Substitutions in a minibinder against a glutathione transferase

The target is a glutathione transferase from Panagrolaimidae.

Target sequence: MSSFKLEYFPSRYFGEPARLLLHYVGQKFEDHRTDREKEWDTRKETTPFGTIPVLTVDGVQIGQSSAIYHYLARRFGLEGKGELEIATVNALGDYLKDFMNANLPYVIASFRQPDDVERLKTEVLVPNLHKYLPKFVSLLKASKSDFFADSGLTWVDFAISEYFDSMSKAAPEVTGKYTELQEHSKRVHSLPQLQSYLSSRPVTPW

Starting binder: SEDKKLMDELFLKMVNYIQANPSGASEKEVDEQFEGFLADLKARGIEVEMTPKQRKLARDLLGELMKLYEIFIS

In silico complex, binder last:
Amino acid sequence: MSSFKLEYFPSRYFGEPARLLLHYVGQKFEDHRTDREKEWDTRKETTPFGTIPVLTVDGVQIGQSSAIYHYLARRFGLEGKGELEIATVNALGDYLKDFMNANLPYVIASFRQPDDVERLKTEVLVPNLHKYLPKFVSLLKASKSDFFADSGLTWVDFAISEYFDSMSKAAPEVTGKYTELQEHSKRVHSLPQLQSYLSSRPVTPW
Amino acid sequence: SEDKKLMDELFLKMVNYIQANPSGASEKEVDEQFEGFLADLKARGIEVEMTPKQRKLARDLLGELMKLYEIFIS
């Protein structure tokens, strides 16, 4: 039996899609939530790229969140069906990462600069929600399944649903207009395989 | 305060700089990133005059943002 260890901070963000995938498929793994003050400066020096998440499989470290998602998805049959659908799923993951990176000034402000939160919500977050969310809606509506891929659930559904849930906590008055994405996030979070984990996981803002 | 107003003005510029210039957050890395940040502002024609106190506050702000950024990359 392969051993799996996922290392990330005590946050959802780039770690959670991998955690959800592993729980969904029933793969036991060490869910290591790295203590930034006690561990990270030392651990950083031994990671493949100076960052986390890192997935270790039988002693082999895989850095970079996208690489981790692709590896897990292929290993457990959640990458999509056929070369073109796999490419489309991966492109959507890249688009999500563009969206997340565009919002990063707001996300950082929400942890550090409370006085800036409302300004950056207006200047950064809300415009980006309106720029990016329509494409997610259109792709979901065009799908032949209840998920983003025509074949059904893939890793990108975990990533999109978790990030949308976080956005919904930050700007419910905006995300409430994107009902298809609300319904998608609810579908993902209602998957029976996830219920034990979702009920017990730490509550985090991101 | 005038110090706080300056830090508020620099905040978004600092976050954008950090995103464009990935780095760790050791004291040496913060010093290097801060000098790079100031050079980038100057190259863009953004004149920022700072007292020694304000310079220290700005450097410390950048360091704090770099540590937060480490949580949200990769």

Every structure and outcome here is a computed estimate, presumably reasonable but never measured.

1. Against the starting binder, the D8→S, E64→D variant wins by a wide margin on predicted affinity and becomes the incumbent. In helix 1, D8 sits near the like-charged target D116, whereas serine hydrogen-bonds to it. In helix 3, D64 keeps the salt bridge to target R112 and adds packing against it. Relief of repulsion is a plausible cause, though neither substitution is tested alone.

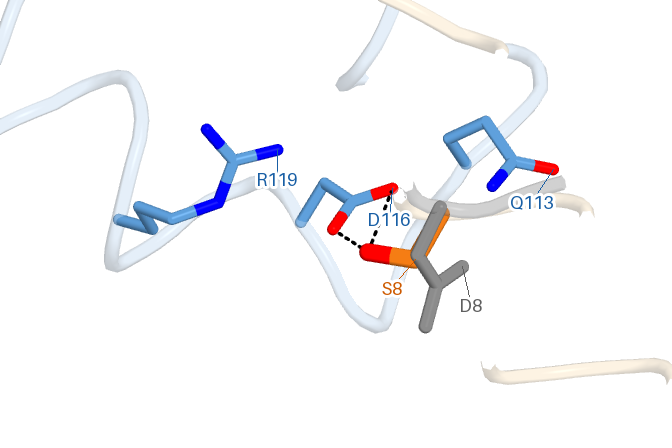
D8→S beside target Q113, D116 and R119, with the old side chain gray, the new one orange and target residues blue. Dashes in these pictures mark polar contacts in a single prediction; the text goes by what most predictions agree on, which may be fewer bonds.

2. Predicted binding, given F11→I and D64→W, drops sharply. In the incumbent, F11 of helix 1 lies against target I108, A109, Q113 and L120, and D64 pairs with target R112. The variant cannot be placed reliably, perhaps because it gives up both an aromatic fit and a charge pair.

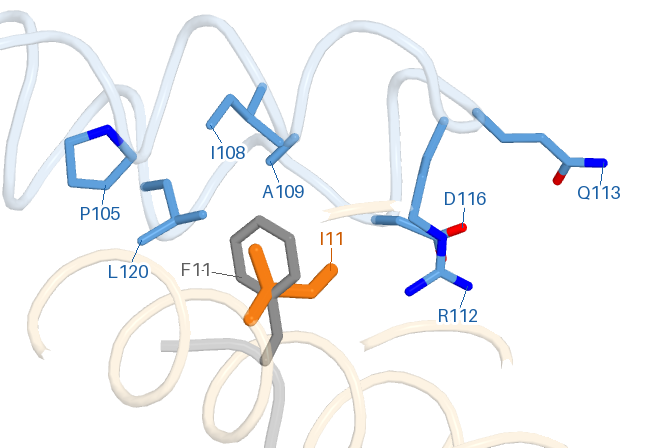
F11→I among target I108, A109, Q113 and L120.

3. With K67→W and E70→L in helix 3, the binder is expected to hold the target more loosely. Position 67 trades contact with target R36 for target W40. E70 hydrogen-bonds to that tryptophan and forms a salt bridge with target K44, while leucine only grazes the surface. The new packing apparently fails to repay the lost polar bonds.

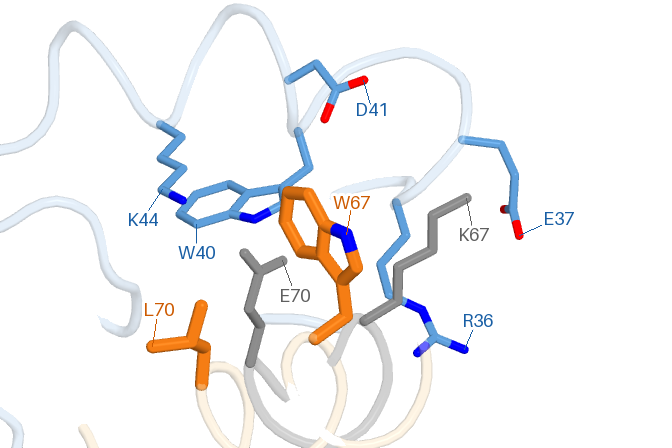
K67→W and E70→L near target R36, W40 and K44.

4. The K4→N variant roughly ties with the incumbent on predicted affinity and is not kept. A salt bridge from helix 1 to target D115 dwindles to a glancing contact, which suggests that this pair contributes little, as is common for charges exposed to water.

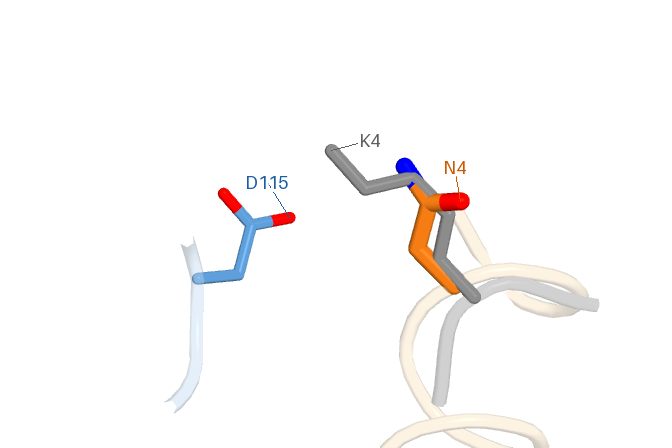
K4→N beside target D115.

5. Given S8→L, F11→S and L61→Y, modelled binding falls steeply. Leucine cannot reproduce the hydrogen bond from S8 to target D116, serine offers little of F11's nonpolar surface, and tyrosine adds bulk where L61 of helix 3 meets target R112 and Q113. Any of these may matter, and no dependable complex emerges to distinguish them.

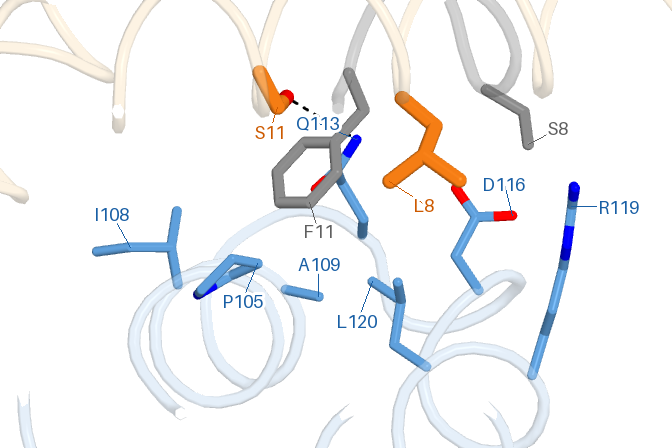
F11→S and S8→L near target I108, D116 and L120.

6. Once Y69→M, I73→S and S74→N are made, the binder is predicted to bind more tightly, and all three are carried forward. In helix 3, M69 reaches target L104 and I108, where the incumbent's tyrosine meets only L104. In the terminal loop, position 73 remains peripheral, and N74 retains hydrogen bonds to target T51 and S65 but loses the one to K97. Elsewhere, binder F11 gains target P105, binder Q19 gains target L104, and binder F72 exchanges L104 for target W206. Better nonpolar packing may explain the result, but the credit belongs to the group.

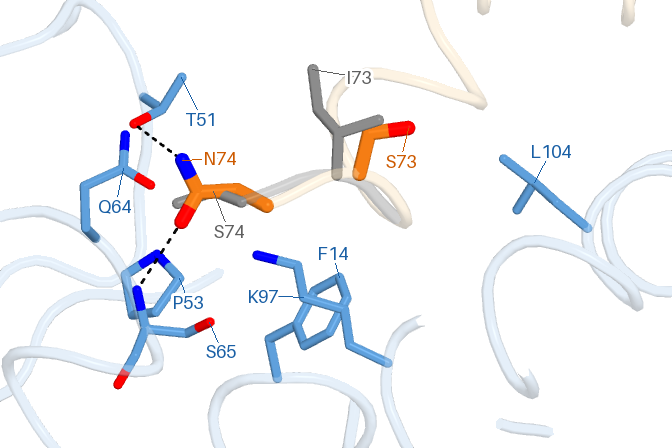
S74→N and I73→S near target F14, T51, S65 and K97.

7. Against the new incumbent, I71→V comes out about even on computed affinity and is set aside. Either residue, late in helix 3, rests on target F9 and hydrogen-bonds through its backbone to target Y8, so isoleucine's extra carbon seems dispensable.

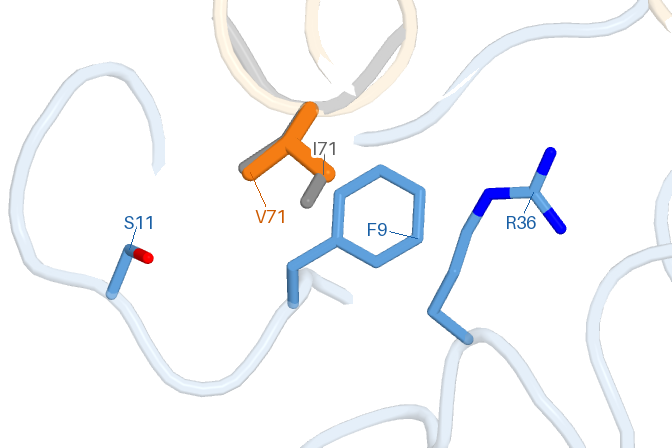
I71→V beside target F9, S11 and R36.

8. Expected binding, given S8→T, E70→R and F72→L, drops far below the incumbent's. Threonine keeps a hydroxyl, but arginine puts a positive charge where E70 pairs with target R36 and K44. Leucine removes the helix 3 ring that contacts target Y13, V107, F111 and W206. Repulsion and lost packing are both plausible, although the variant's placement is too uncertain to show either.

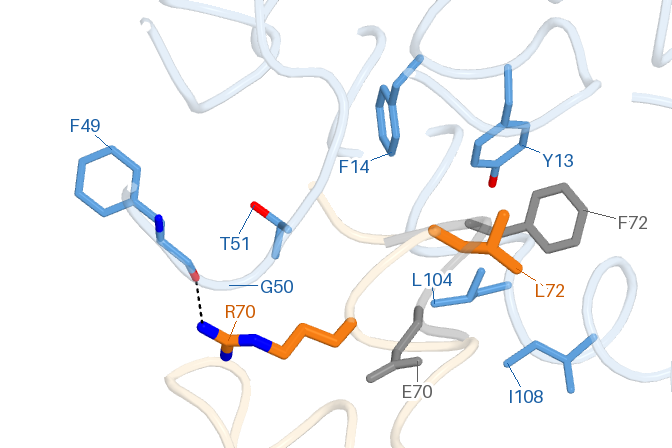
F72→L and E70→R near target Y13, F14, T51 and L104.

9. With F11→M alone, the binder is predicted to bind far more loosely, and it finds no convincing position on the target. F11 spans target P105, I108, A109, Q113 and L120. Methionine is also hydrophobic, so this patch appears to need something more, probably the flat, rigid shape of the phenyl ring.

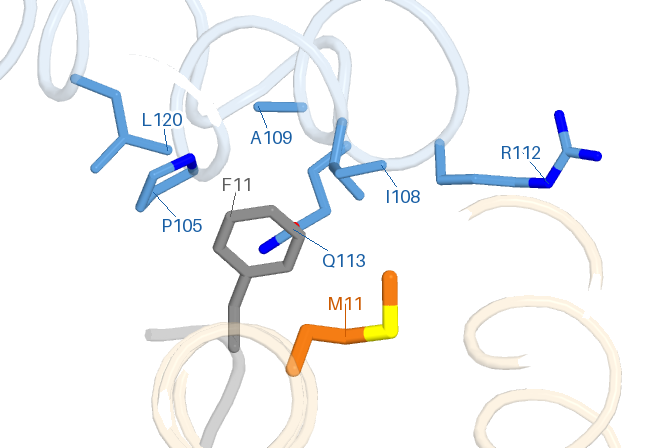
F11→M among target P105, I108, A109 and L120.

10. The F11→A, F72→I variant loses heavily to the incumbent on predicted affinity and yields no trustworthy complex. Both rings go, one from the patch around target A109 and one from the aromatic cluster of target Y13, F111 and W206. Round 9 suggests that losing F11 could suffice, leaving the cost at position 72 unknown.

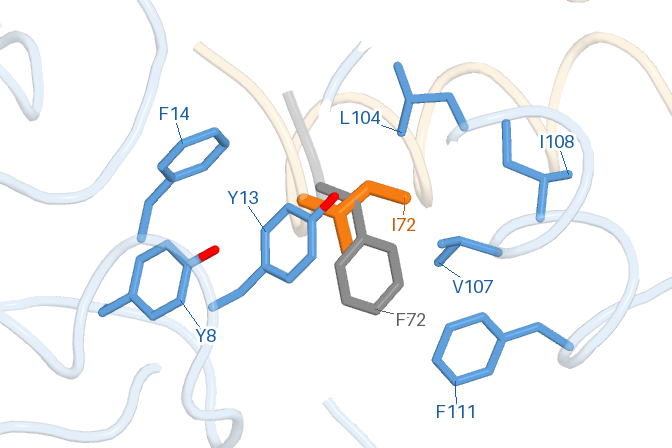
F72→I among target Y13, V107 and F111.

11. Computed binding plunges with F11→W and E70→R, and the binding arrangement is unresolved. Tryptophan remains aromatic but may be too large for F11's site, while arginine forfeits the salt bridges to target R36 and K44. The effects of size and charge cannot be separated here.

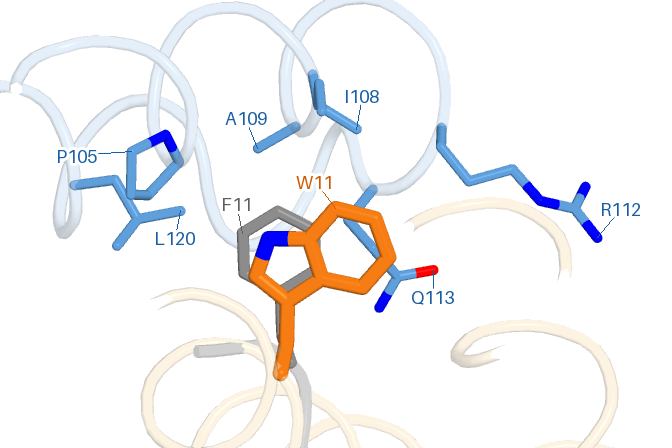
F11→W among target P105, I108, Q113 and L120.

12. Once L65→I is made in helix 3, the binder is expected to grip the target more tightly, and this variant becomes the incumbent. Leucine leans on target R112, whereas isoleucine merely brushes target I108, and binder L68 also loses contact with R112. These contacts do not explain the gain.

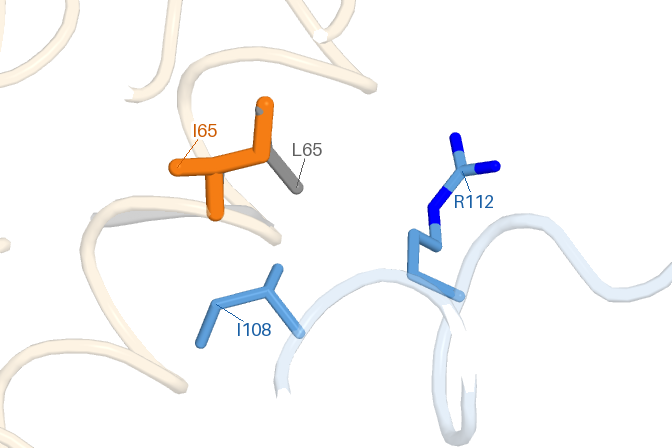
L65→I beside target I108 and R112.

13. Against that incumbent, the F11→P, D64→G variant loses by a wide margin on modelled affinity. Proline retains only target Q113 from F11's partners, and glycine gives up the salt bridge to target R112. Binder K4 and S8 lose their bonds to target D115 and D116, and some packing shifts elsewhere. Both new residues also tend to destabilize helices, which may compound the damage.

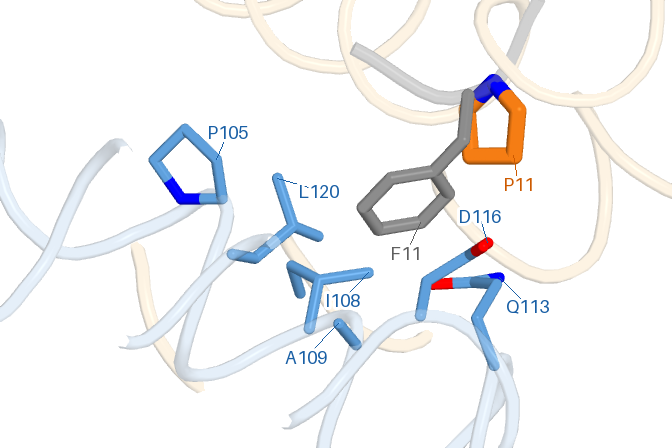
F11→P near target I108, Q113 and D116.

14. Predicted binding, given E70→F and N74→Y, drops. Both rings settle against target T51, but position 70 loses its bonds to target R36, W40 and K44. Position 74 loses its hydrogen bond to T51, although its backbone still binds target S65. This region seems to value polar partners over added bulk.

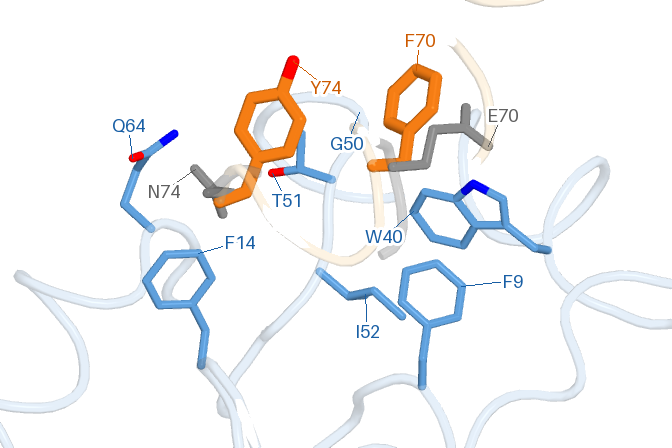
N74→Y and E70→F near target W40, T51 and Q64.

15. Carrying F11→M, D64→N and I65→R, the binder is expected to bind much more loosely, with no reliable placement. The methionine is already costly alone in round 9. In addition, asparagine removes the charge paired with target R112, and arginine brings a positive charge near that residue and the nonpolar target I108, possibly adding to the loss.

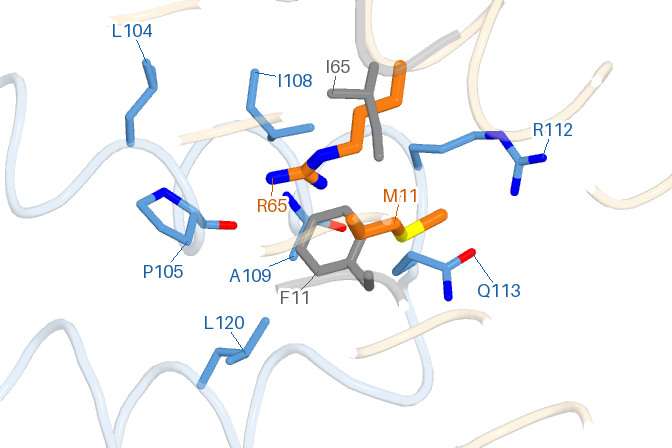
F11→M and I65→R, laid onto the incumbent's pose, near target I108, R112 and L120.

16. The K4→Y, S8→T, N74→Q variant loses to the incumbent on predicted affinity. Y4 replaces the salt bridge to target D115 with packing, and both Y4 and T8 hydrogen-bond to target D116. Q74 lies against target F14, T51, I52 and P53 and bonds through its backbone to K97, but surrenders the hydrogen bonds to T51 and S65. Those bonds may outweigh the added contact, though no substitution is isolated.

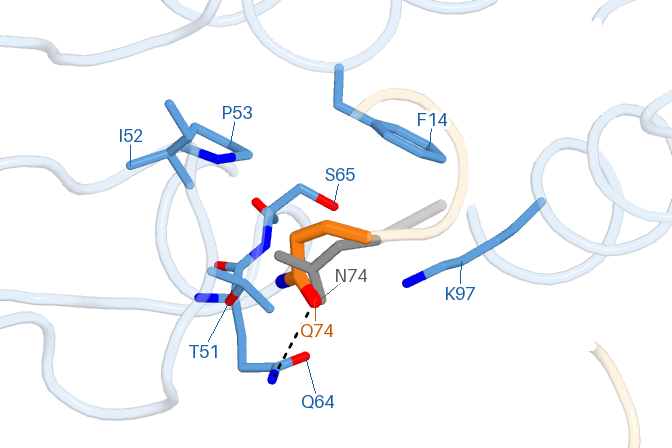
N74→Q among target F14, T51, S65 and K97.

The best design is that of round 12, which carries D8→S, E64→D, L65→I, Y69→M, I73→S and S74→N. Its interface is modelled with confidence, and its predicted binding is far better than the starting binder's.

Final sequence: SEDKKLMSELFLKMVNYIQANPSGASEKEVDEQFEGFLADLKARGIEVEMTPKQRKLARDLLGDIMKLMEIFSN

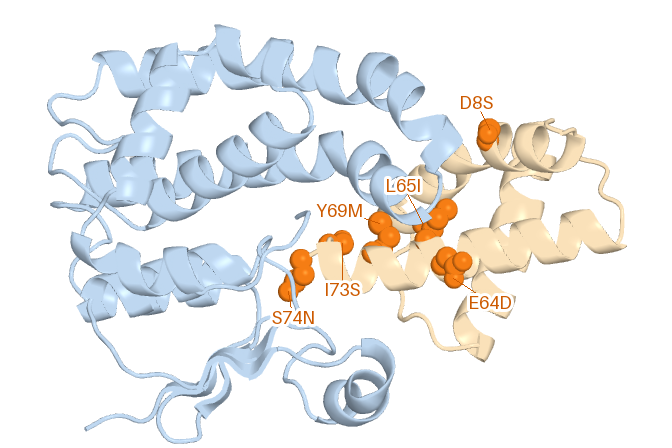
The final complex, with the target pale blue, the binder pale orange and side chains that differ from the start as orange spheres.

The predictions most clearly favor phenylalanine at binder position 11, against target P105, I108, A109, Q113 and L120. Every variant lacking it fares far worse, including the one with methionine as its only change. They also favor glutamate at 70, facing target R36, W40 and K44, and phenylalanine at 72 in the target's aromatic cluster, although both are replaced only in combination.

Around these anchors, the preferred combination has serine at 8 for target D116, aspartate at 64 for target R112, isoleucine at 65, methionine at 69 for target L104 and I108, and a loop ending in S73 and N74, with the latter bonded to target T51 and S65. Position 4 tolerates asparagine, and position 71 valine. The predictions appear to disfavor like charges near target D116, R36 or K44, hydrophobic replacements for E70, and proline or glycine in the contacting helices.